Biochemist: The target is a sigma-70 family RNA polymerase sigma factor from Chitinophaga: MLHLTDSELLELVKKGGESAFTILYNRYQPVMLTVARKKLLNHQEAEDIVQEIFTSFWQRRSHIPSGIPVKHYFLKAVHFQYAYKCRNNAVARKYEMHLWHTLQEECELHYLESKELGQQIHTAMQKISAPACRKIFELAYIEDKSCSEIATSLNICTQVVRNQTSRALKVLREELKLVV

The starting minibinder is: MTRRQRERLERLRELEELAYYILDKIFNNGGDDDVLGEFWDRFLLIVEDDDEDEVQLFLFLVAVFEAAKSGKITLEQARRLISFFFSRARRRVQ

In silico complex, binder last:
Amino acid sequence: MLHLTDSELLELVKKGGESAFTILYNRYQPVMLTVARKKLLNHQEAEDIVQEIFTSFWQRRSHIPSGIPVKHYFLKAVHFQYAYKCRNNAVARKYEMHLWHTLQEECELHYLESKELGQQIHTAMQKISAPACRKIFELAYIEDKSCSEIATSLNICTQVVRNQTSRALKVLREELKLVV
Amino acid sequence: MTRRQRERLERLRELEELAYYILDKIFNNGGDDDVLGEFWDRFLLIVEDDDEDEVQLFLFLVAVFEAAKSGKITLEQARRLISFFFSRARRRVQ
């Protein structure tokens, strides 16, 4: 069993193989602990991180895909588990809450600005007097359909689609006061 | 665009899809205790561990999922935050 590859051991672990799990643990716990200790001054915290990773790995073993690079997976787990543990530090938590709050304010402002622009475009489109022309423009630019798709959908030739789209663009430039 | 930029943009696309998937599970399944475990497992398959931006992304997503599970934000608010954050992340790659 010690001669098995990581992929073979992983398959046995996924079926509940405790011996295969022990082999993976013994294979990777030392390098994981070394990496964790470089990040943490406290040996007990480094041991706790590694134990947490293996406990979670065993508990969710059936959900882990076959053929993953097992060593790299465990080393990434140490990296992000450390980040999560540092997040719970009171100073880091306060900083994170400030960033979170700032992002929420920026997101809401951006959403409102985008909503305003969308309303201006919709209003300008109502100034396209020909309903067929307005529909062709909606299909082309709002619904992102190709000229061919529009021509087929409306049973017209593609040159008509291009002509009507050009007419709609002229109206929108005038209504939105866009530079030519 | 470089190969490295292309690979980073592809990882961001995959991570955004994962984020929406997990978010939908939170709101559809009532915040099952294992949903964050599923996020953890799938996140580790996508990310590289050599970029501090991915650590910030990880911590941001955990904060969104925790706020969603506790009922502090709606599904629509959470989706807007995720979309906004990933739009910013993509711009920084370029």
């Amino acid at each position: 069993m010690l001669h098995l590859t990581d992929s073979e051991l992983l398959e046995l672990v996924k079926k509940g193989g405790e011996s295969a799990f022990t082999i993976l643990y013994n294979r990777y716990q030392p390098v994981m602990l070394t990496v964790a200790r470089k990040k943490l001054l406290n040996h007990q915290e480094a041991e706790d991180i590694v134990q947490e990773i293996f406990t979670s790995f065993w508990q969710r073993r059936s959900h882990i895909p076959s053929g993953i690079p097992v060593k790299h997976y465990f080393l990434k787990a140490v990296h992000f588990q450390y980040a999560y543990k540092c997040r719970n530090n009171a100073v880091a938590r306060k900083y994170e809450m400030h960033l979170w709050h700032t992002l929420q304010e920026e997101c809401e402002l951006h959403y409102l600005e985008s909503k305003e622009l969308g309303q201006q475009i919709h209003t300008a489109m109502q100034k396209i007097s020909a309903p067929a022309c307005r529909k062709i423009f909606e299909l082309a630019y709002i619904e992102d359909k190709s000229c061919s798709e529009i021509a087929t959908s409306l049973n017209i030739c593609t040159q008509v689609v291009r002509n009507q789209t050009s007419r709609a663009l002229k109206v929108l430039r005038e209504e939105l006061k866009l530079v030519v | 665009m470089t190969r490295r930029q292309r690979e980073r943009l592809e990882r961001l696309r995959e991570l955004e899809e994962l984020a929406y998937y997990i978010l939908d599970k939170i709101f559809n399944n009532g915040g099952d205790d294992d949903v964050l475990g599923e996020f953890w497992d799938r996140f580790l398959l996508i990310v590289e561990d050599d970029d501090e931006d991915e650590v910030q992304l990880f911590l941001f997503l955990v904060a969104v999922f925790e706020a969603a599970k506790s009922g502090k934000i709606t599904l629509e608010q959470a989706r807007r935050l995720i979309s906004f954050f990933f739009s910013r992340a993509r711009r920084r790659v370029q």

Structural biologist: Every structure and effect on binding here is computed, not measured.

Biochemist: The first candidate combines L44P, D50T and A63M. Binder L44, in helix 2, touches target Y73, K76, A77 and F80; loop residue D50 has no steady partner; A63, in helix 3, meets target W100. Tell me whether these edits affect binding.

Structural biologist: They seem to: predicted binding weakens. The binder shifts, with T50 reaching target K76, H79 and F80, and M63 reaching E96, L99 and V180. P44 keeps a backbone hydrogen bond to target K76 but packs only against Y73. Proline may also disrupt the helix.

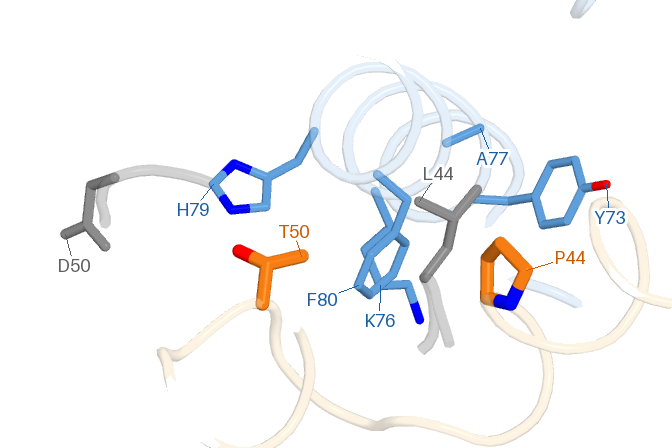
L44P and D50T near target Y73, K76 and F80, with old side chains gray, new ones orange and target residues blue. Each close-up shows one of several predicted models, with close polar atoms joined by dashes; the text counts only contacts that most of the models share.

Biochemist: Loop residue D34 grazes target R60 and H63, while W40, in helix 2, contacts A77, F80 and Q81. Do D34T and W40I weaken or strengthen binding?

Structural biologist: Neither; predicted binding is steady. T34 has no lasting partner, and I40 meets target Y84. New loop contacts with target H72 and H79 may offset the losses.

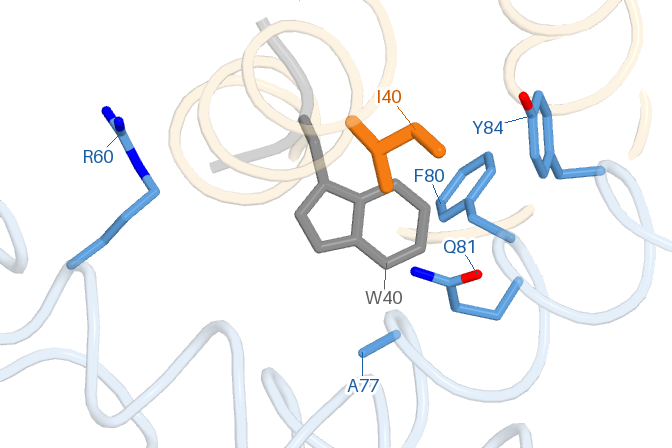
W40I near target A77, F80, Q81 and Y84.

Biochemist: L36, in helix 2, has no steady contact, and F85, in helix 4, touches target L103. Is binding better with L36M and F85I?

Structural biologist: No, it's predicted to be worse. Neither new residue engages, the binder shifts, and helix 3 loses contacts with target W100 and L103. The ring at 85 may help seat this region.

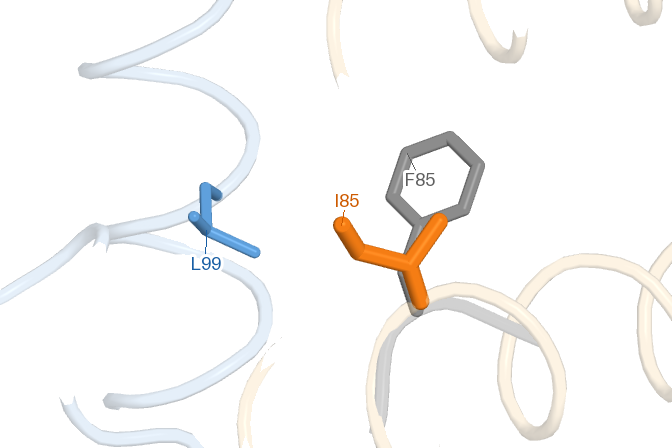
F85I near target L99, with the old binder overlaid on the new pose.

Biochemist: D41, in helix 2, forms a salt bridge with target R60 and a hydrogen bond with Y73. V55, in helix 3, touches target H79 and F80; Q77, in helix 4, lacks a partner. Do D41F, V55T and Q77K improve affinity?

Structural biologist: Yes, predicted affinity improves, making this the current lead. F41 lies against target R60, H63 and I64, T55 hydrogen-bonds to H79, and K77 only brushes Q104 and E108. Broader packing and the new bond could both contribute.

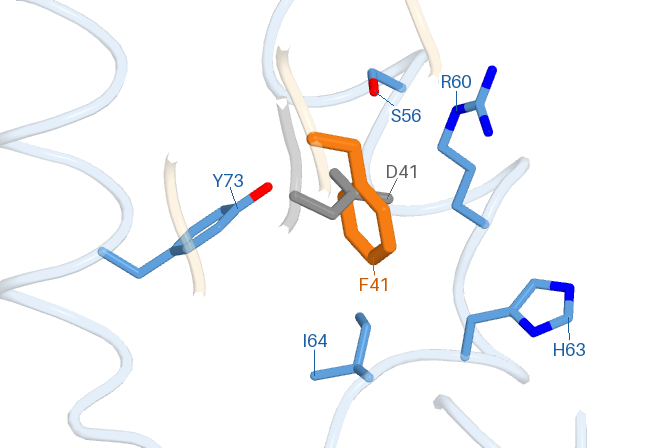
D41F near target R60, H63, I64 and Y73.

Biochemist: F84, in helix 4, rests against target E106, C107 and H110. Is the F84Y variant an improvement?

Structural biologist: No; modelled binding is neither better nor worse, so F84 stays. Tyrosine keeps those contacts, adds target L103 and hydrogen-bonds to E106. The shared ring probably does most of the work.

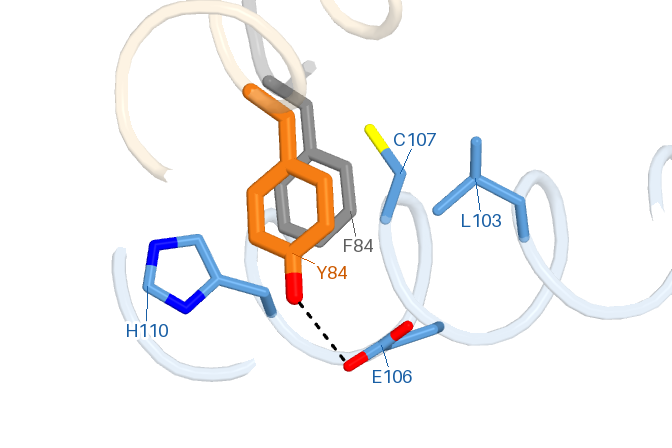
F84Y near target L103, E106, C107 and H110.

Biochemist: Binder L44 sits among target Y73, K76, A77 and F80, neighboring L45 touches P65, I68 and Y73, and loop residue D49 grazes K76 and F80. Tell me whether L44E, L45H and D49F affect binding.

Structural biologist: They seem to: predicted binding weakens sharply. E44 hydrogen-bonds to target Y73, H45 loses I68, and F49 meets L75 and K76. Burying a charge in leucine's largely hydrophobic site is a likely cost, though the edits aren't separated.

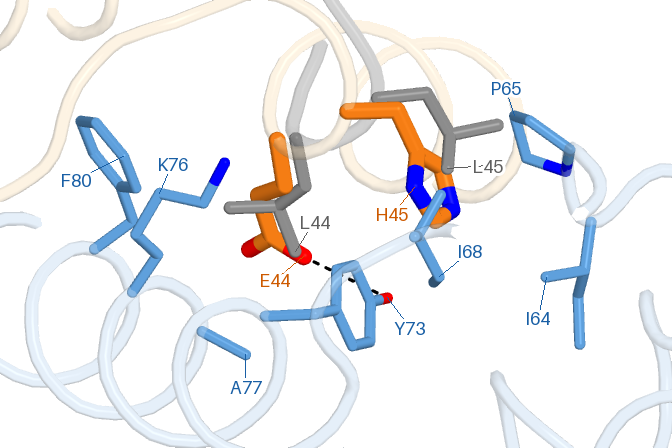
L44E and L45H near target P65, I68, Y73 and F80.

Biochemist: Binder A63 touches target W100. Does A63M alone weaken or strengthen binding?

Structural biologist: It strengthens predicted binding and joins the current lead. Methionine keeps target W100 and reaches E96, plausibly filling space that alanine leaves empty.

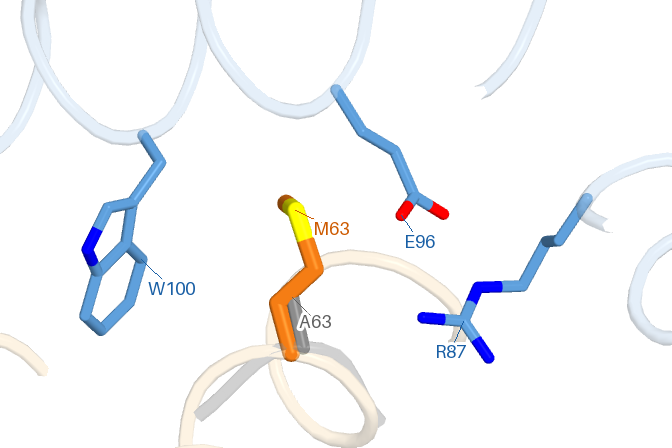
A63M near target R87, E96 and W100.

Biochemist: F58, in helix 3, contacts target F80, and binder F84 contacts E106, C107 and H110. Is binding better with F58G and F84H?

Structural biologist: No, it's predicted to be far worse. H84 keeps its partners, but G58 has none. Glycine removes aromatic packing and may loosen the helix, though histidine could also cost something.

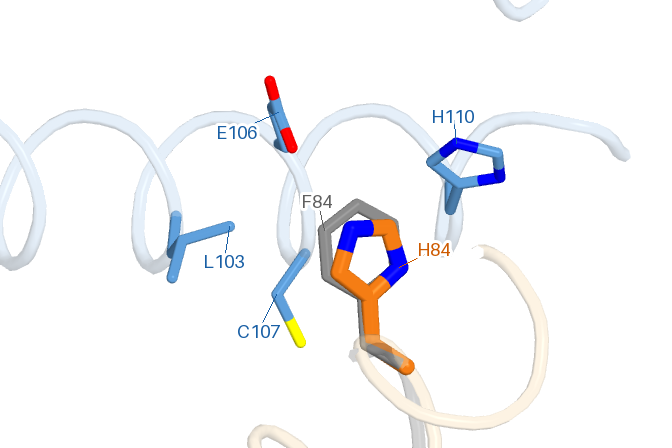
F84H near target E106, C107 and H110, with the old binder overlaid on the new pose.

Biochemist: Binder D50 now touches target H79 and F80, with a backbone hydrogen bond to H79. Does D50T alone improve affinity?

Structural biologist: No, computed affinity is steady. T50 adds target K76 and keeps the rest, perhaps because the backbone matters more here than the side chain.

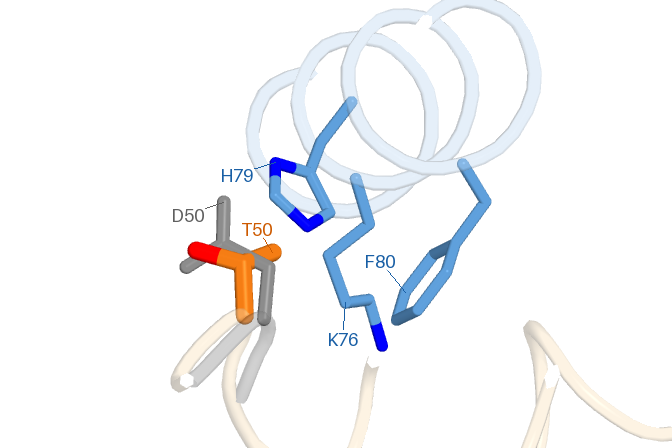
D50T near target K76, H79 and F80.

Biochemist: Binder F41 covers target R60, H63 and I64, F58 meets F80, and F84 meets E106, C107 and H110. Is the variant with F41R, F58W and F84D an improvement?

Structural biologist: No, a large predicted regression, and the binder shifts. W58 still holds target F80, but R41 puts positive charge beside target R60, and D84 loses its partners. Repulsion and lost packing probably combine.

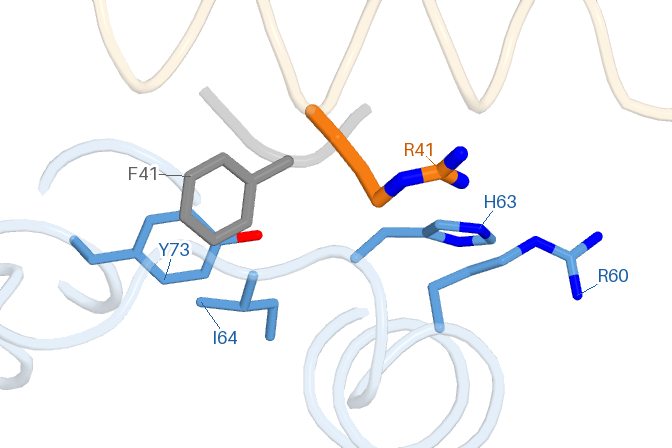
F41R near target R60, H63 and I64.

Biochemist: Binder F41 has those same partners, L45 touches target P65 and Y73, and E54, in helix 3, skims F80. Tell me whether F41I, L45I and E54K affect binding.

Structural biologist: They don't appear to in the predictions, so the current lead stands. Both isoleucines preserve the contacts, I45 adds target I68, and K54 leans on F80. Hydrophobic bulk may suffice at 41 and 45.

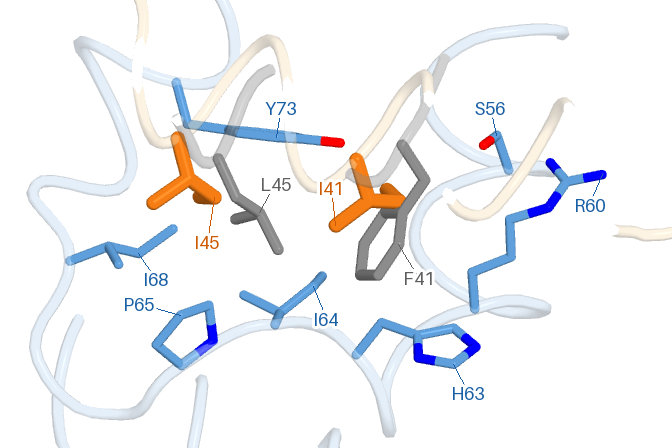
F41I and L45I near target R60, H63, P65 and Y73.

Biochemist: Binder W40 now touches target I53, A77 and Q81, and F60, in helix 3, touches L103. Do W40I and F60Y weaken or strengthen binding?

Structural biologist: They strengthen predicted binding, and both carry forward. I40 meets target Y84, while Y60 spans L99 and L103. The earlier W40I candidate is neutral, which hints at tyrosine's wider packing, but the backgrounds differ.

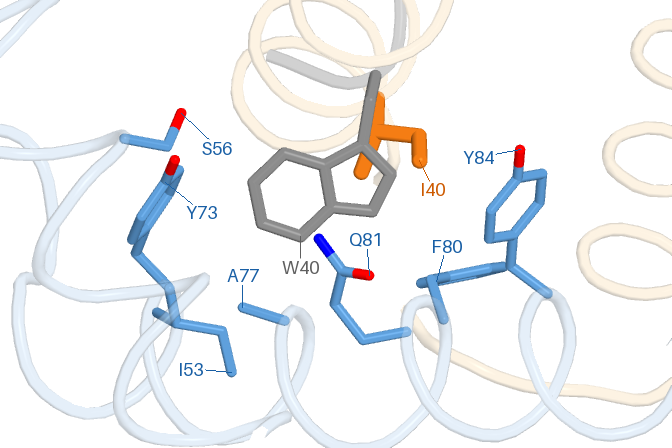
W40I near target I53, A77, Q81 and Y84.

Biochemist: L59, in helix 3, sits against target A83 and R87. Is binding better with L59F?

Structural biologist: No, modelled binding is worse. F59 keeps target R87 but trades A83 for E96. The rigid ring may fit less well than leucine.

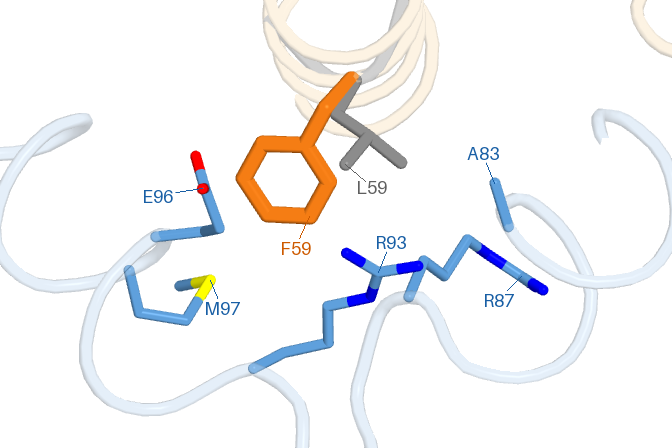
L59F near target A83, R87 and E96.

Biochemist: In helix 2, G37 and E38 brush target R60, while F41 covers R60, H63 and I64. Do G37E, E38W and F41E improve affinity?

Structural biologist: No, predicted affinity drops. E37 and E41 both form salt bridges with target R60, which W38 only grazes. Those bridges apparently don't repay the lost packing against target H63 and I64.

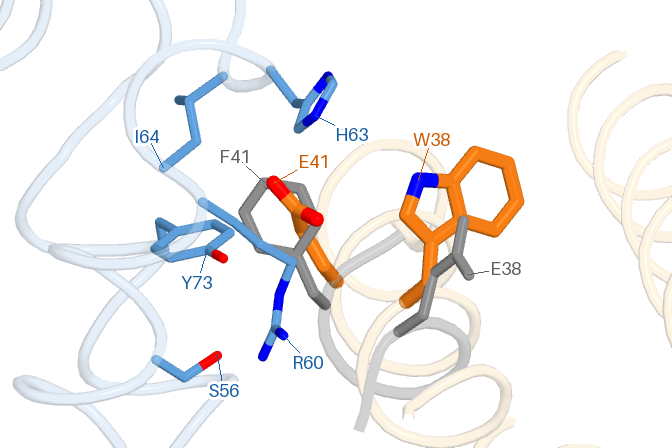
F41E and E38W near target R60, H63 and I64.

Biochemist: In helix 3, T55 hydrogen-bonds to target H79, M63 touches E96, L99 and W100, and E66 pairs with R87 and R93 while near E96. Is the variant with T55Y, M63Y and E66Q an improvement?

Structural biologist: No, a large computed regression. Y55 contacts target H79, F80 and A83 without the hydrogen bond, Y63 bonds to E96 but loses L99, and Q66 merely touches R87. Lost salt bridges and added bulk are both plausible causes.

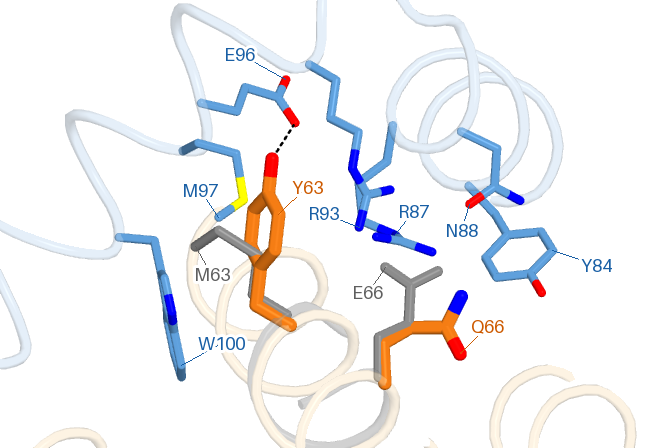
M63Y and E66Q near target R87, R93, E96 and W100.

Biochemist: Which design comes out best?

Structural biologist: The one carrying W40I, D41F, V55T, F60Y, A63M and Q77K, predicted to bind far better than the start: MTRRQRERLERLRELEELAYYILDKIFNNGGDDDVLGEFIFRFLLIVEDDDEDETQLFLYLVMVFEAAKSGKITLEKARRLISFFFSRARRRVQ

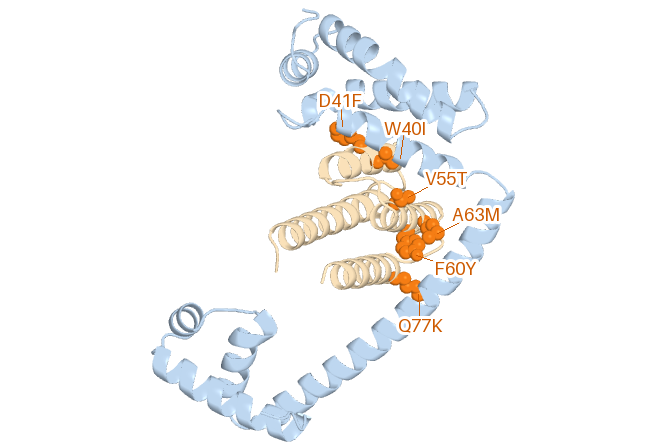
The final complex, with the target pale blue, the binder pale orange and changed side chains as orange spheres.

Biochemist: What does this target want from a binder?

Structural biologist: The predictions favor hydrophobic packing along three binder helices. In helix 2, that means phenylalanine or isoleucine at 41 against target R60, H63 and I64, leucine at 44 between Y73 and F80, and leucine or isoleucine at 45. In helix 3, they favor F58 against target F80, leucine at 59, and Y60 and M63 around target L99, W100 and L103. In helix 4, they favor phenylalanine or tyrosine at 84 and phenylalanine at 85.

Polar contacts accompany that packing: binder T55 with target H79, E66 with R87 and R93, R80 with E108, and R88 with E106.

The predictions disfavor phenylalanine at 59. Less certainly, since these edits come in combinations, they disfavor charge at 41, proline or glutamate at 44, glycine at 58, aspartate at 84, and tyrosines at 55 and 63 alongside an uncharged 66.